Interviewer: The target is a bacterial AtuA-like ferredoxin-fold domain-containing protein, with this sequence: MEKIYLREIAHGRSGDKGNISNICVYARDERDYEFIKEFLTVEKVKQHFKDMVKGDITRYEVESLKGFNFVLKDALGGGATTSLRLDSLGKSMGSAMMRIEIDKEDYMNYRKGIKNEK

The starting binder is an antibody Fv: VH: EVQLVESGGGLVQPGGSLRLSCAASGFRLVKDNMNWVRQAPGKGLEWVGEIEALMNGGTTHYAESVKGRFTISRDDSKNSLYLQMNSLKTEDTAVYYCARENNFGDDDGDDDDDDNPWGQGTTVTVSS VL: DIVMTQTPLSLSVTPGQPASISCKSSQSLLSQMGRSSLNWVLQKPGQSPQRLIYEGSNRASGVPDRFSGSGSGTDFTLKISRVEAEDVGVYYCMQAWDLLTFGQGTKLEIK

Where does it sit?

Designer: Across the strand carrying target R13, D16 and K17, and the neighboring hydrophobic patches around L65 and L76. Binder residues carry H: or L: for the heavy or light chain, target residues have no prefix, and numbering is sequential along each chain. All structures and binding effects here are computed, not measured.

Interviewer: What does H:N56T do in CDR-H2?

Designer: It is predicted to be advantageous and becomes the parent, the design that further swaps build on. Asparagine hydrogen-bonds to target N22, whereas threonine rests against it, suggesting that a compact, branched side chain serves better than that bond.

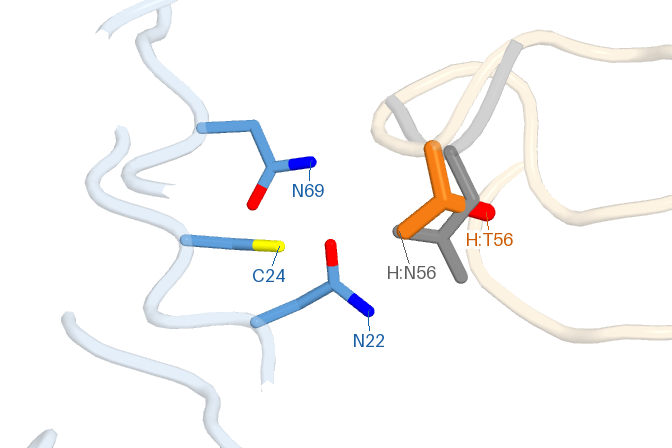
H:N56T beside target N22, C24 and N69, with the old side chain gray, the new one orange and target residues blue. The close-ups each come from a single predicted structure, whose polar contacts are dashed; some don't hold up in repeat predictions, and the text doesn't count them.

Interviewer: And L:M33T, in CDR-L1?

Designer: The calculation favors it, so it is carried forward. Methionine reaches target L76, L89 and M93 and bonds to D16 through its backbone. Threonine touches L86 and M93 and offers D16 a side-chain hydrogen bond. Its hydroxyl and methyl may suit this border between an acid and a hydrophobic patch.

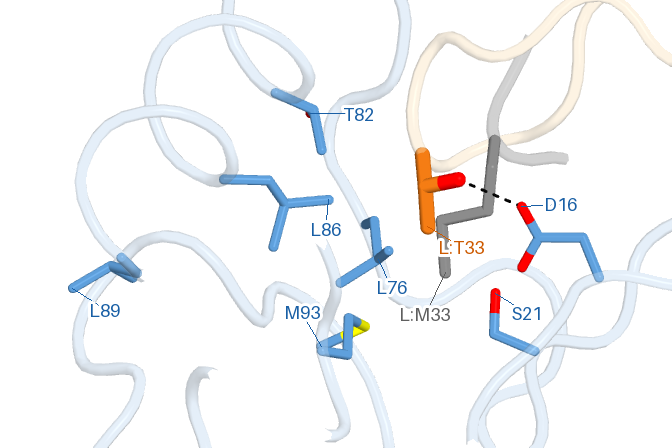
L:M33T among target D16, L76, L86 and M93.

Interviewer: What about L:W97Y, in CDR-L3?

Designer: It is predicted to be tolerated, without gain, so the parent stays. Both rings lie against target G18, and the backbone hydrogen bond to it persists. The salt bridge from H:E101 to target K17 disappears at no evident cost.

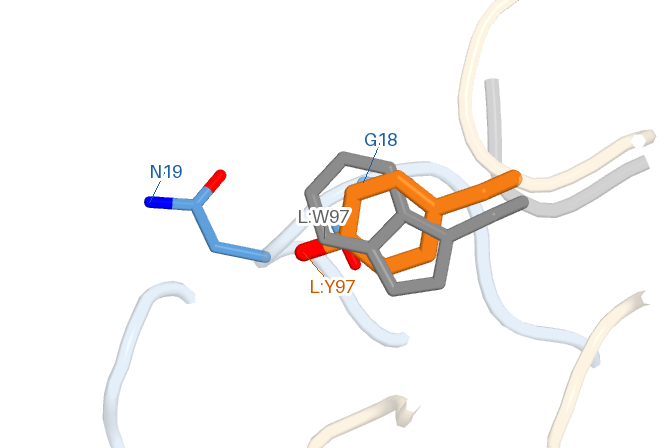
L:W97Y next to target G18 and N19.

Interviewer: How does H:L54V fare in CDR-H2?

Designer: The calculation is indifferent, and leucine remains. Valine still reaches target L65, so the shorter hydrophobic side chain appears sufficient.

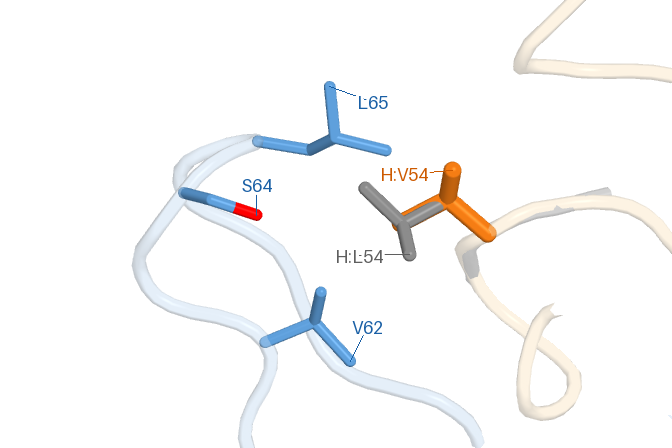
H:L54V with target V62, S64 and L65.

Interviewer: What comes of H:N103L + H:D107V in CDR-H3?

Designer: The pair is predicted to be neutral and is not kept. H:L103 leans on target K17 in place of a hydrogen bond to the D16 backbone. H:V107 gives up the bond to target H11 but retains the backbone pairing with G12 and contact with S95 and M98. New packing may offset the lost polar contacts.

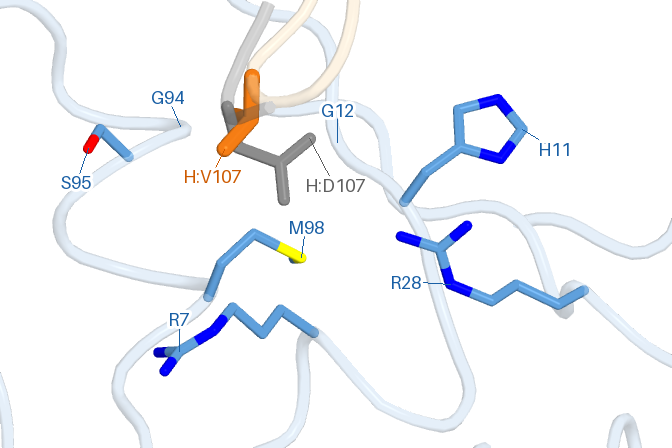
H:D107V near target H11, G12, S95 and M98.

Interviewer: And L:Q32N, in CDR-L1?

Designer: It is predicted to be tolerated, leaving the parent unchanged. Glutamine hydrogen-bonds to target S21 and the backbones of L72, A75 and L76. The shorter amide keeps S21 and L72 and finds the D74 backbone, so the network rearranges but survives.

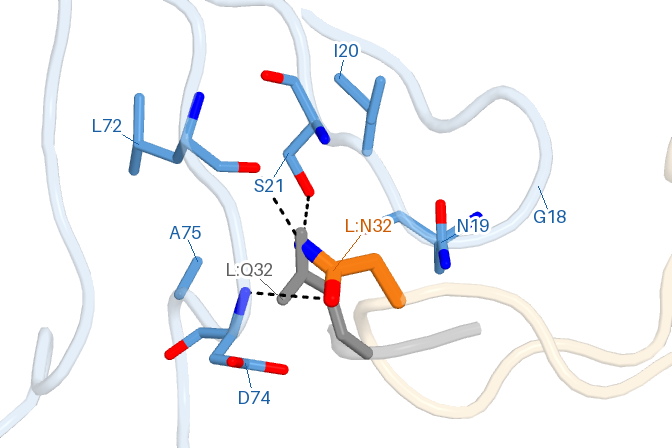
L:Q32N with target S21, L72, D74 and A75.

Interviewer: What happens with H:F104H + L:Q32L, in CDR-H3 and CDR-L1?

Designer: This trial is disfavored by the calculation, and both swaps are dropped. Histidine keeps phenylalanine's contacts with target R13 and S14 and adds G15. Leucine fits against target S21, L72 and L76 but cannot make glutamine's side-chain hydrogen bonds. Leaving those polar groups without a partner is a plausible cause, though neither swap is tested alone.

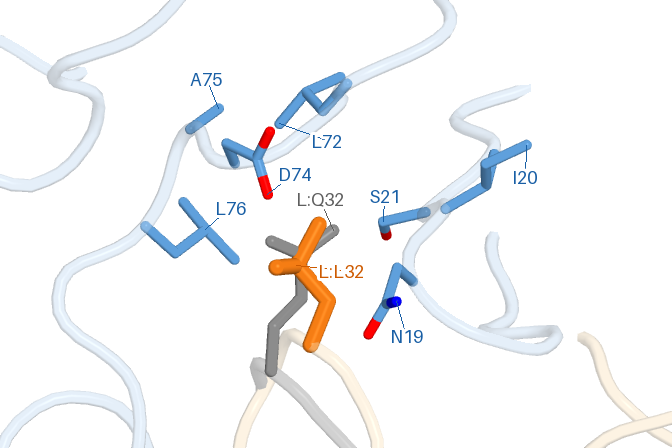
L:Q32L among target N19, S21, L72 and L76.

Interviewer: What about H:D32F, in CDR-H1?

Designer: It is predicted to be damaging, so aspartate stays. The ring touches target R13, but the salt bridge to that arginine is gone. Bonds to target K17 and H11 also disappear elsewhere, yet other trials lose those harmlessly, which points to the missing charge beside R13.

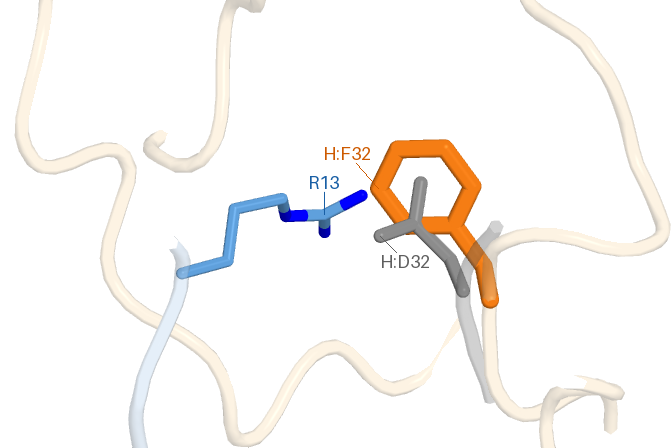
H:D32F beside target R13.

Interviewer: And H:K31L + H:G105D, in CDR-H1 and CDR-H3?

Designer: Together they are favored by the calculation, and both enter the parent. Leucine preserves lysine's backbone bond to target R13 and its contact with Y26, and also reaches L65. Aspartate preserves glycine's backbone pairing with target S14 and adds contact with S92. Either added contact could help, and the credit cannot be divided.

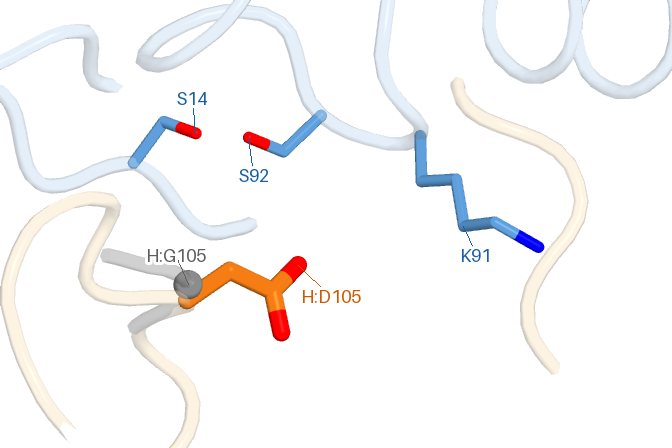
H:G105D near target S14, K91 and S92.

Interviewer: What does H:L31D + H:D105E do at those same positions?

Designer: It is predicted to be tolerated, with no gain to keep. Packing against target Y26, L65 and S92 is lost at these positions, while both backbone bonds remain and H:D107 regains a bond to target H11. So the added packing does not clearly explain the previous result.

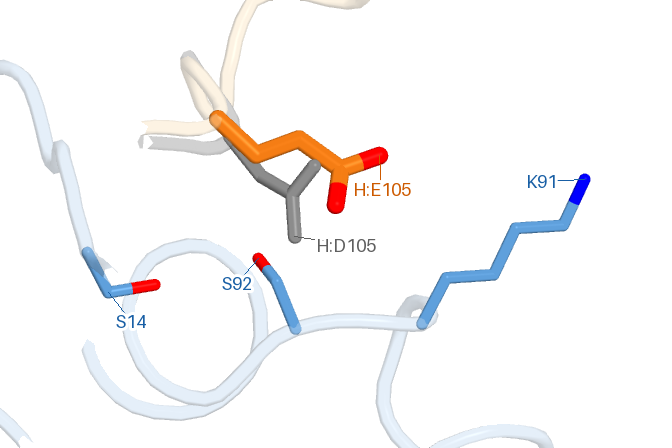
H:D105E with target S14, K91 and S92.

Interviewer: How about H:F104W, in CDR-H3?

Designer: The prediction is essentially unchanged, and phenylalanine stays. The larger ring extends beyond target R13 and S14 to G15, N22 and C24, while L:R35 loses its bond to the target K91 backbone. Covering more surface brings no net benefit here.

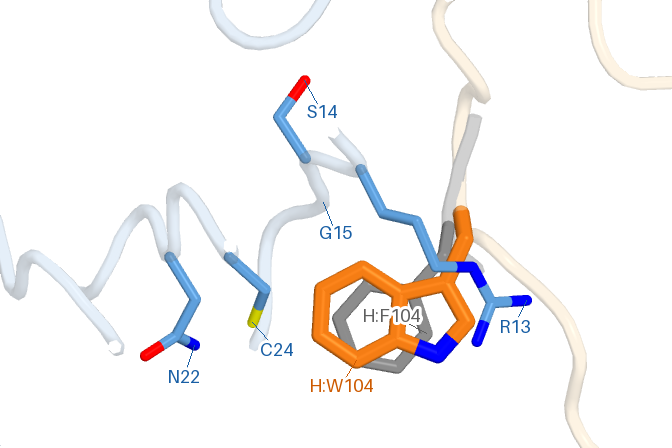
H:F104W among target R13, S14, G15, N22 and C24.

Interviewer: And H:M55L, in CDR-H2?

Designer: Leucine is predicted to be tolerated but is not adopted. It holds on to target C24, Y26, V62 and L65 without methionine's reach to G67, F68 and N69. The shared, largely hydrophobic patch is probably the part that matters.

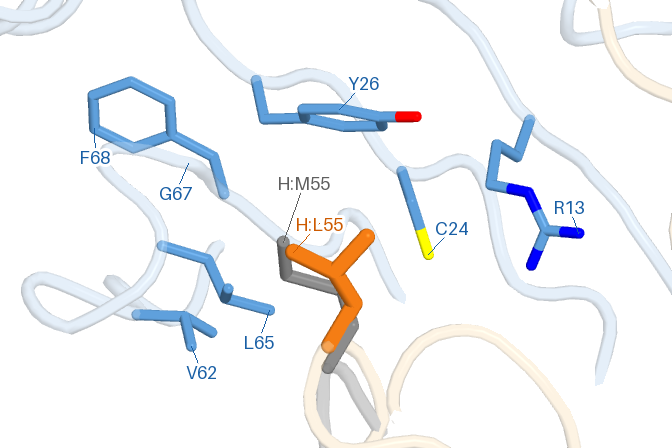
H:M55L beside target C24, Y26, V62 and L65.

Interviewer: What follows from H:N102M + H:D105Q in CDR-H3?

Designer: The calculation finds them neutral, so the parent stands. H:N102 only grazes target R13, and methionine makes no lasting contact. Glutamine maintains the backbone bond to target S14 and contact with S92, suggesting that H:105 needs no negative charge.

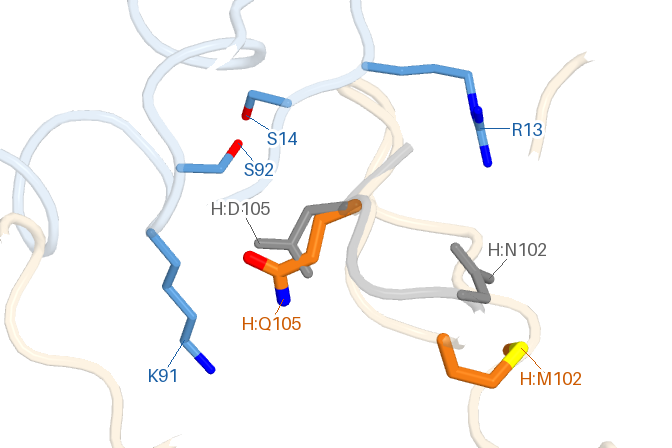
H:N102M + H:D105Q with target R13, S14, K91 and S92.

Interviewer: And L:S36N, in CDR-L1?

Designer: It is predicted to make no real difference, and serine stays. Neither side chain has a stable contact with the target, which probably explains why.

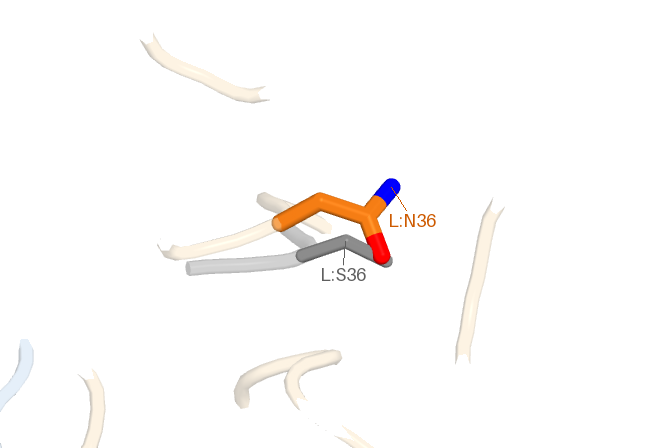
L:S36N, with no target residue close enough to be drawn.

Interviewer: Which design is best overall?

Designer: The one carrying H:K31L + H:N56T + H:G105D + L:M33T, which the calculation favors over the start by a large margin, with a confidently predicted interface. Its sequence is: VH: EVQLVESGGGLVQPGGSLRLSCAASGFRLVLDNMNWVRQAPGKGLEWVGEIEALMTGGTTHYAESVKGRFTISRDDSKNSLYLQMNSLKTEDTAVYYCARENNFDDDDGDDDDDDNPWGQGTTVTVSS VL: DIVMTQTPLSLSVTPGQPASISCKSSQSLLSQTGRSSLNWVLQKPGQSPQRLIYEGSNRASGVPDRFSGSGSGTDFTLKISRVEAEDVGVYYCMQAWDLLTFGQGTKLEIK

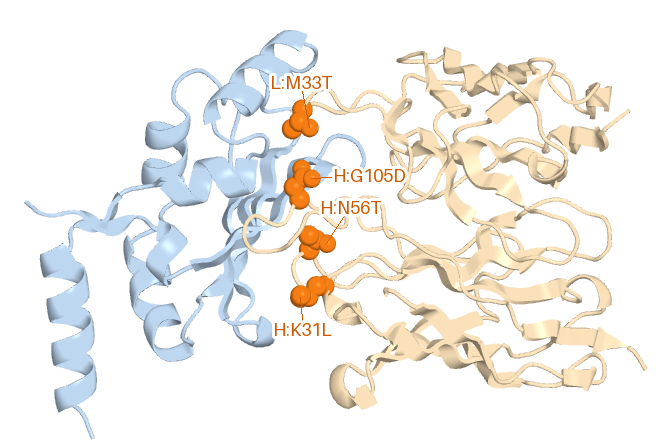
The whole final complex, with the target pale blue, the binder pale orange and side chains that differ from the start as orange spheres.

Interviewer: What does this target want from a binder?

Designer: The predictions favor polar partners along its charged strand. Acids at H:32 and H:106 meet target R13, and those at H:50 and H:101 meet K17, although either K17 bridge seems individually dispensable. The CDR-H3 backbone pairs with target G12 and S14 and accepts varied side chains at H:105.

Around that strand, they favor threonine at H:56 against target N22 and at L:33 beside D16. Hydrophobic side chains suit H:54 and H:55, aromatics suit H:104 and L:97, and an amide suits L:32. Leucine at H:31 with aspartate at H:105 is favored as a pair, though neither appears essential.

They argue against replacing the H:32 acid with a hydrophobic ring and, less certainly, against removing the L:32 amide or placing histidine at H:104. Extra contact alone does not reliably improve predicted binding.